Substitutions in a minibinder against Paenibacillus GreA

The target was the transcription elongation factor GreA from Paenibacillus, possibly a single domain of it: MNNFDMRDRILQQLVRLEESKTDFLDHFPLPAGYEERRSVAILMERYVHRLEKLLFFLTHDSGFRLNFVIIDSTVTIMNTQLNTLESYKICFPDNSEVDAGHISFLSPIGRQLLLAPIYTNVNLTVPDGECEYVVNQITFS

The starting binder was an 82-residue miniprotein: MSFEEKLRALEDLADYAFSIYIFHPDDEDAEGELEKAMKRYAELIREVAGHPDQQNRYSESLITLAGYLLRRIGERIRRRRQ

Modelled complex:
Amino acid sequence: MNNFDMRDRILQQLVRLEESKTDFLDHFPLPAGYEERRSVAILMERYVHRLEKLLFFLTHDSGFRLNFVIIDSTVTIMNTQLNTLESYKICFPDNSEVDAGHISFLSPIGRQLLLAPIYTNVNLTVPDGECEYVVNQITFS
Amino acid sequence: MSFEEKLRALEDLADYAFSIYIFHPDDEDAEGELEKAMKRYAELIREVAGHPDQQNRYSESLITLAGYLLRRIGERIRRRRQ
């Protein structure tokens, strides 16, 4: 993928996040969802600011390589105890398909992976408890 | 002014605005000058958009970026006044 195509896709994400902010927050309806809704609002603001910087660097750096998890990226993580690999595509909610490993950025796993830097340790809260993983690969296609 | 000259002007203005937006987020004097530039920016966007049969993927992306920055900068200024 060339830098123009990646830049344009990042710009389209930013526009969509701007236009659909309330729709995404309404996945956590008030009053019961207040705490998760607030947490997601903070995450979305952090994500937008980080993507604005990414967009700026894509405009000015022809050699850029993606090194943190974004929406529509595929992330491969390694369980550090089992030495097994798992892959997830982080996506917008309307594109989620759990059986295919396509998980919403709003899901518990998706929220924990979003913005994670490549080659760093992450502790994921999964149904079986907390597991340590390493982010091995991030691809954007 | 030709379409190509308008497009280069929009590019220059968008680069100026983006740089201030990213690197000078708390500079009230720079924000005021940016707001003035953004009025010119909105006029320039309309001029470029008035030639749809000369547009391509690059010009459409630039118009989208320009509009996005205008909205984000305006929101930041409004938030600061609260």

All structures and effects on binding described here were computed, not measured in experiments.

The Y68H mutant underperformed the starting sequence by a wide margin in silico. Tyr68, on the binder's third helix, had touched target Leu11, Leu14, Glu18 and Glu52, hydrogen-bonding to Glu52. Histidine kept that bond and the Leu14 contact but lost Leu11 and Glu18, suggesting that the smaller ring filled the site poorly. A new hydrogen bond from binder Asp15 to target His60 did not compensate.

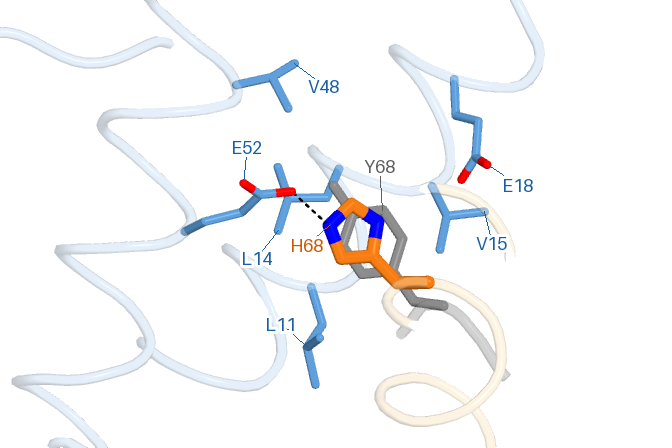
Y68H is shown with the old side chain in gray, the new one in orange and target residues, including Leu11, Leu14, Glu18 and Glu52, in blue. In every panel, a dashed line is a polar contact in that particular model; the discussion ignores those that don't recur across predictions.

With R71L and R72F together, predicted affinity fell sharply. These third-helix arginines had formed salt bridges to target Glu18 and Glu52, respectively. The mutant could not be placed reliably on the target, plausibly because hydrophobic side chains cannot pair with carboxylates.

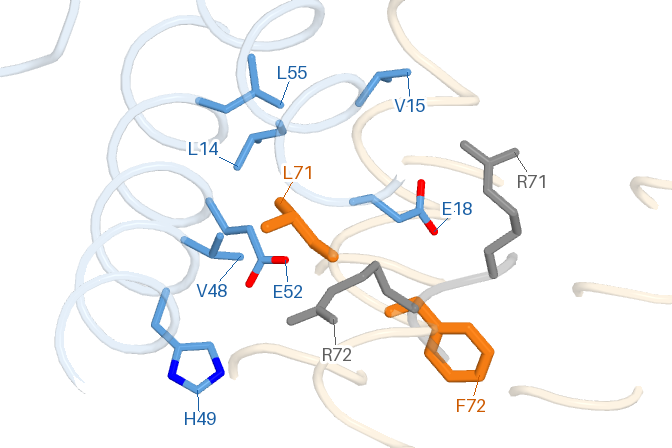
R71L and R72F are overlaid on the parent's pose near target Glu18 and Glu52.

Combining I22A with Y68A caused a large drop in predicted affinity. Ile22, on the binder's first helix, had rested against target Glu52, Lys53 and Phe56. No dependable binding mode emerged, perhaps because the alanines removed bulk from both contacting helices at once.

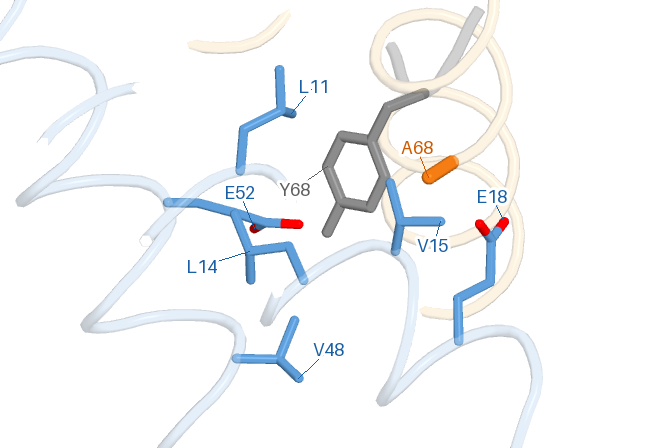
Y68A is superimposed on the parent's pose beside target Leu11, Leu14, Glu18 and Glu52.

The Y58F and R72F mutant underperformed badly in silico. Binder Tyr58, on the third helix, had only grazed target Phe4 and Arg7, whereas Arg72 had paired with target Glu52. The mutant's placement was uncertain. Losing the charge seemed the likelier cause, though neither substitution was tested alone.

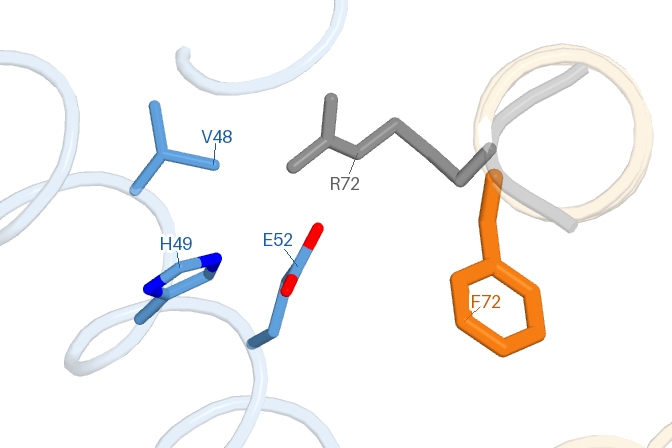
R72F is laid onto the parent's pose near target Val48, His49 and Glu52.

Predicted affinity fell steeply with Y68K and R71Y, and the model found no convincing complex. The pair effectively exchanged an aromatic ring and a positive charge. Lysine presumably could not reproduce the ring's packing against target Leu11 and Leu14, nor tyrosine the salt bridge to Glu18.

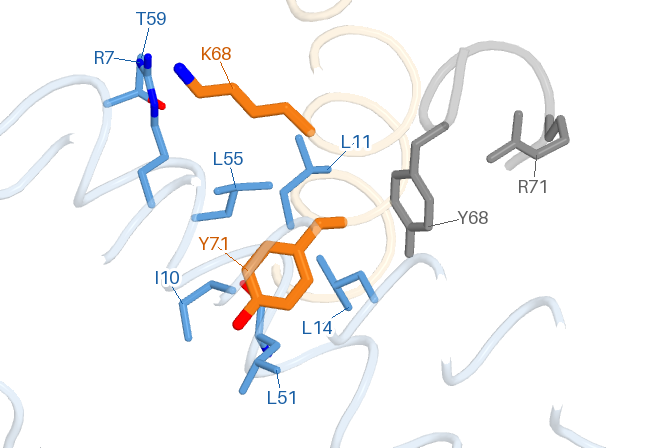
Y68K and R71Y are overlaid on the parent's pose, with target Leu11, Leu14 and Leu55 among the residues drawn.

Y68F alone greatly lowered predicted affinity. Phenylalanine keeps the ring but lacks the hydroxyl that had bonded to target Glu52, and the mutant had no trustworthy pose. Since histidine had kept a hydrogen bond and also fared poorly, the site appeared to need both tyrosine's reach and its donor group.

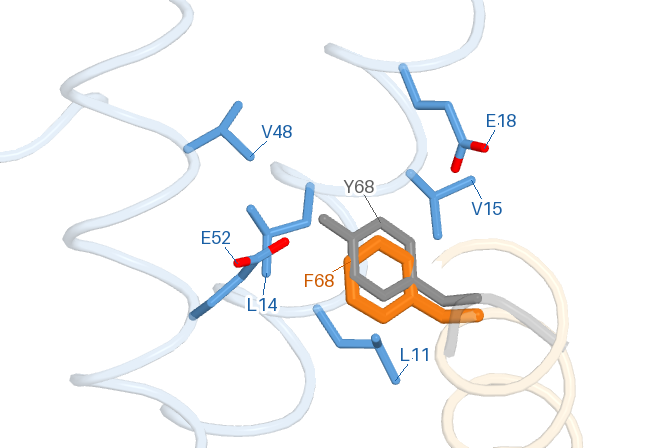
Y68F is shown among target Leu11, Leu14, Glu18 and Glu52.

S19N with L65A underperformed the parent sequence heavily in silico. Binder position 19, on the first helix, still brushed target Phe56, and position 65, on the third, still touched Leu11. However, binder Ile22 lost contact with Phe56. Thinner hydrophobic packing may have been responsible, but the two substitutions' effects could not be separated.

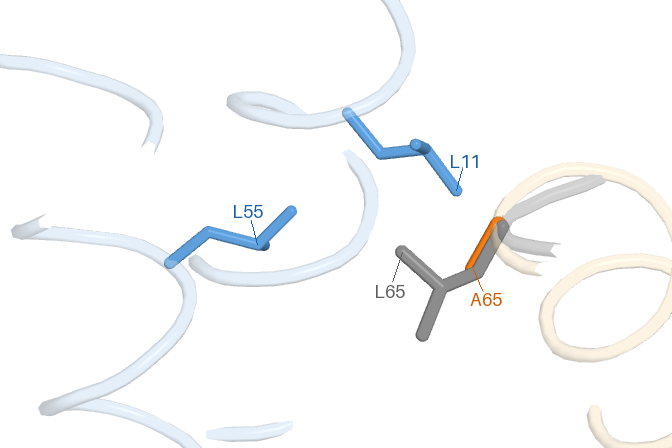
L65A is shown beside target Leu11 and Leu55.

For L65M with Y68S, predicted affinity was far lower. Both original residues had lain against target Leu11, and the mutant could not be docked with confidence. Methionine remains hydrophobic, but serine has no ring and is probably too short to reach target Glu52.

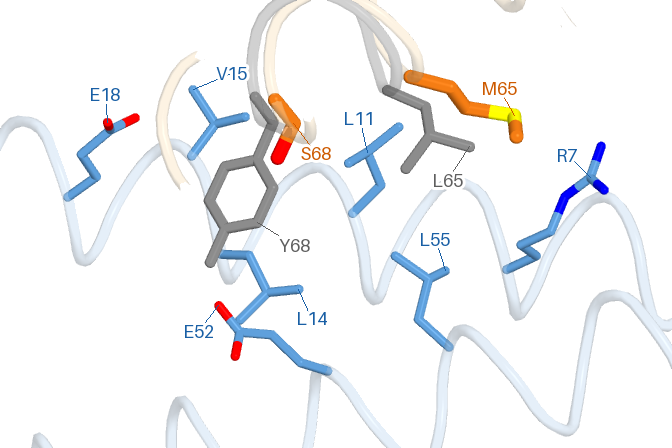
L65M and Y68S are superimposed on the parent's pose near target Leu11, Leu14 and Glu52.

F18N and R72A together brought a steep fall in predicted affinity. Binder Phe18, on the first helix, had nestled against target Leu55 and Phe56, a greasy surface ill suited to a small polar amide. Alanine also removed the charge facing target Glu52. Either loss could explain why no reliable pose remained.

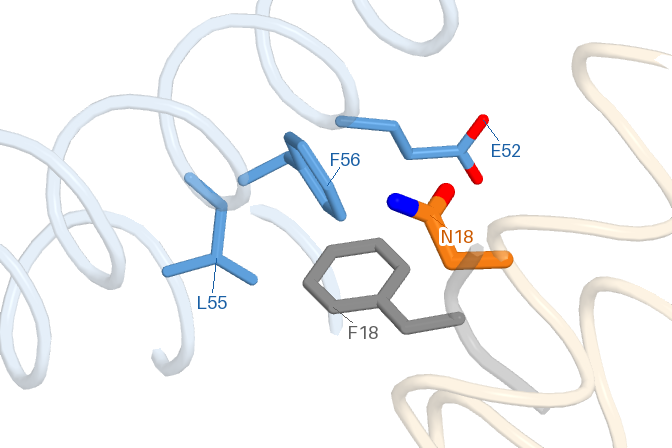
F18N is laid onto the parent's pose next to target Glu52, Leu55 and Phe56.

The F18V and R72G mutant fell far short of the parent sequence in silico, with no well-defined binding mode. Valine offered target Leu55 and Phe56 a hydrophobic but much smaller surface. Glycine removed the salt bridge to Glu52 and may have loosened the helix, so valine could not be judged separately.

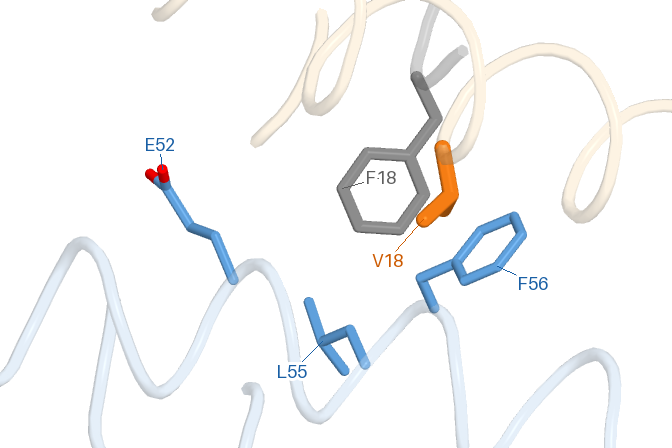
F18V is shown near target Glu52, Leu55 and Phe56.

Pairing L65M with R72N cut predicted affinity severely and left the pose unresolved. Methionine is a modest change beside target Leu11, while asparagine is short, neutral and unable to form a salt bridge with Glu52. The lost charge was again a reasonable suspect, but an unproven one.

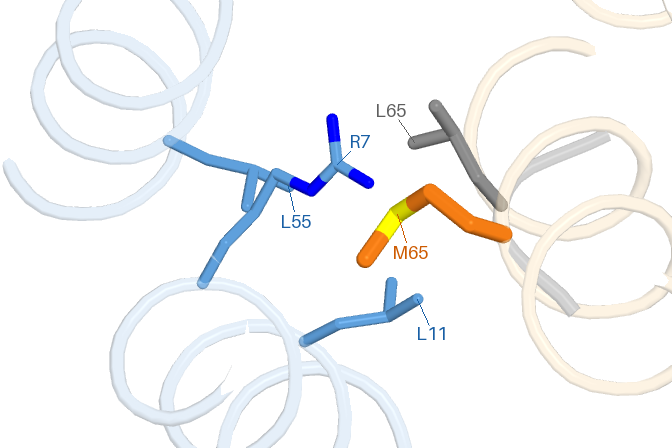
L65M is overlaid on the parent's pose beside target Arg7, Leu11 and Leu55.

With S19G, predicted affinity rose, and this mutant became the parent sequence. Glycine, like serine, made only glancing contact with target Phe56, so the contacts did not explain the gain. Removing the side chain might have let the first helix settle more comfortably against that ring.

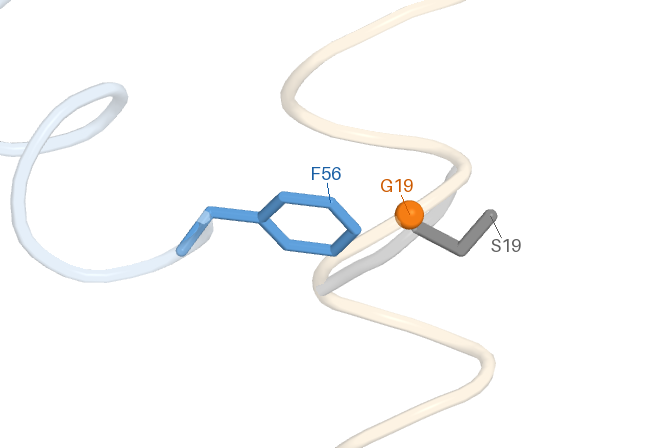
S19G is shown next to target Phe56.

E33I underperformed the new parent sequence in silico. Neither glutamate nor isoleucine at this position on the binder's second helix touched the target consistently. Any effect was presumably indirect, perhaps through the binder's fold or net charge.

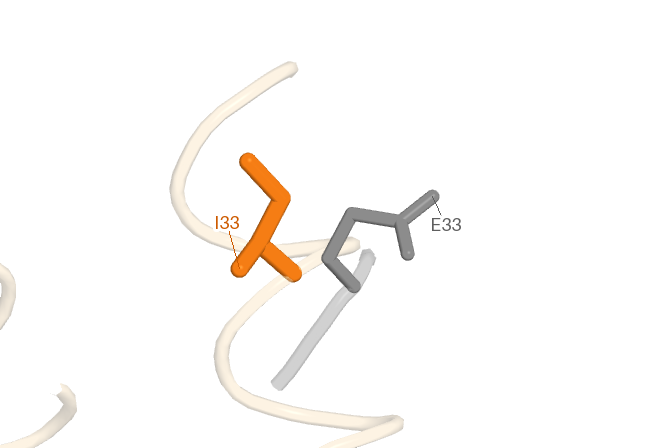
E33I is shown with no target residue close enough to draw.

Predicted affinity plunged with R71P, and no credible pose was found. Binder Arg71 had both lain against target Glu18 and paired with its charge. Proline can form no salt bridge and also disrupts helical hydrogen bonding, so the loss could have reflected charge, backbone shape or both.

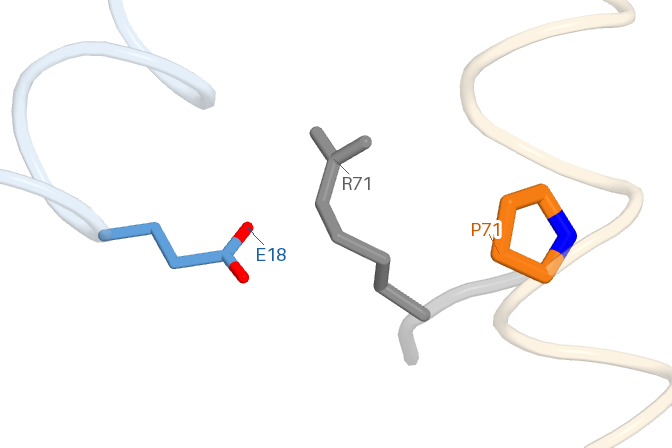
R71P is shown near target Glu18.

The Y68N and R72A mutant underperformed greatly in silico. In this parent sequence, binder Tyr68 touched target Leu14, Glu18 and Glu52, though no longer Leu11. The substitutions replaced two of Glu52's polar partners with much shorter side chains, which may explain why the complex could not be modelled reliably.

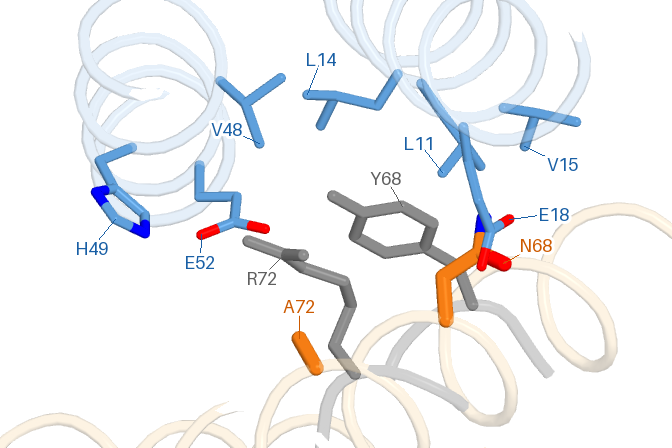
Y68N and R72A are laid onto the parent's pose near target Leu14, Glu18 and Glu52.

D15H with Y41L outperformed the parent sequence in silico, and both substitutions were carried forward. On the binder's first helix, Asp15 had made no steady contact, whereas histidine lay against target Thr59. Position 41, on the second helix, had no consistent target contact before or after. Binder Ser61 lost a hydrogen bond it had made to target Arg7 in the parent. The added packing may have helped, although an indirect contribution from Leu41 could not be excluded.

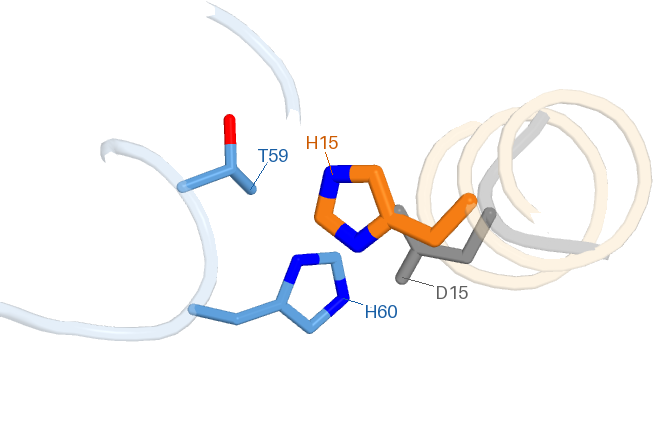
D15H is shown beside target Thr59 and His60.

Y58I lowered predicted affinity. Binder Tyr58 had only skimmed target Phe4, and isoleucine lost even that contact. Binder Arg57 and Ser61 also lost their contacts with Phe4, and Arg57 its salt bridge to target Asp5. The tyrosine therefore seemed to help position its neighbours.

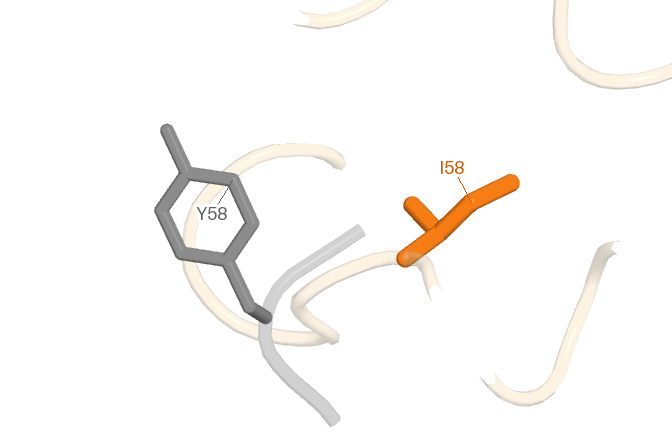
Y58I is shown with the old binder laid onto the new pose and no target residue close enough to draw.

The best design carried D15H, S19G and Y41L, and it far outperformed the start in silico, with a confidently modelled interface: MSFEEKLRALEDLAHYAFGIYIFHPDDEDAEGELEKAMKRLAELIREVAGHPDQQNRYSESLITLAGYLLRRIGERIRRRRQ

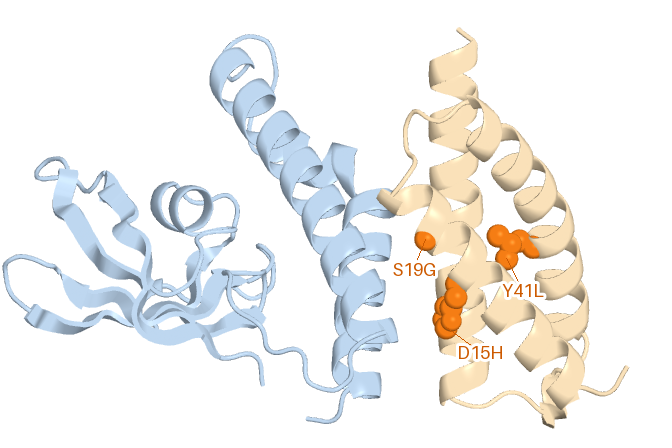
The final complex is shown with the target in pale blue, the binder in pale orange and the side chains that differ from the start as orange spheres.

The predictions favored a binder that covered the target's exposed hydrophobic residues while supplying partners for the acidic ones nearby. On the binder's third helix, position 68 called for tyrosine, with its ring against target Leu14 and its hydroxyl bonded to Glu52. Arginines at 71 and 72 matched target Glu18 and Glu52, although position 72 was never changed alone. Binder Thr64 and Leu65 covered target Leu11, while Arg57 and Ser61, apparently supported by Tyr58, met Phe4 and bonded to Asp5 and Asp8, respectively.

On the first helix, the favored design set the large hydrophobic residues Phe18, Ile22 and Phe23 around target Phe56, also reaching Leu55 and Phe57, while binder Tyr21 gave target Glu52 another hydrogen bond. Glycine was preferred to serine at 19, and histidine at 15 with leucine at 41 was favored as a pair. The predictions argued against replacing Tyr68, even with phenylalanine, and against combinations that neutralized the two arginines or shrank the hydrophobic contacts. They also disfavored proline at 71 and isoleucine at 33 or 58.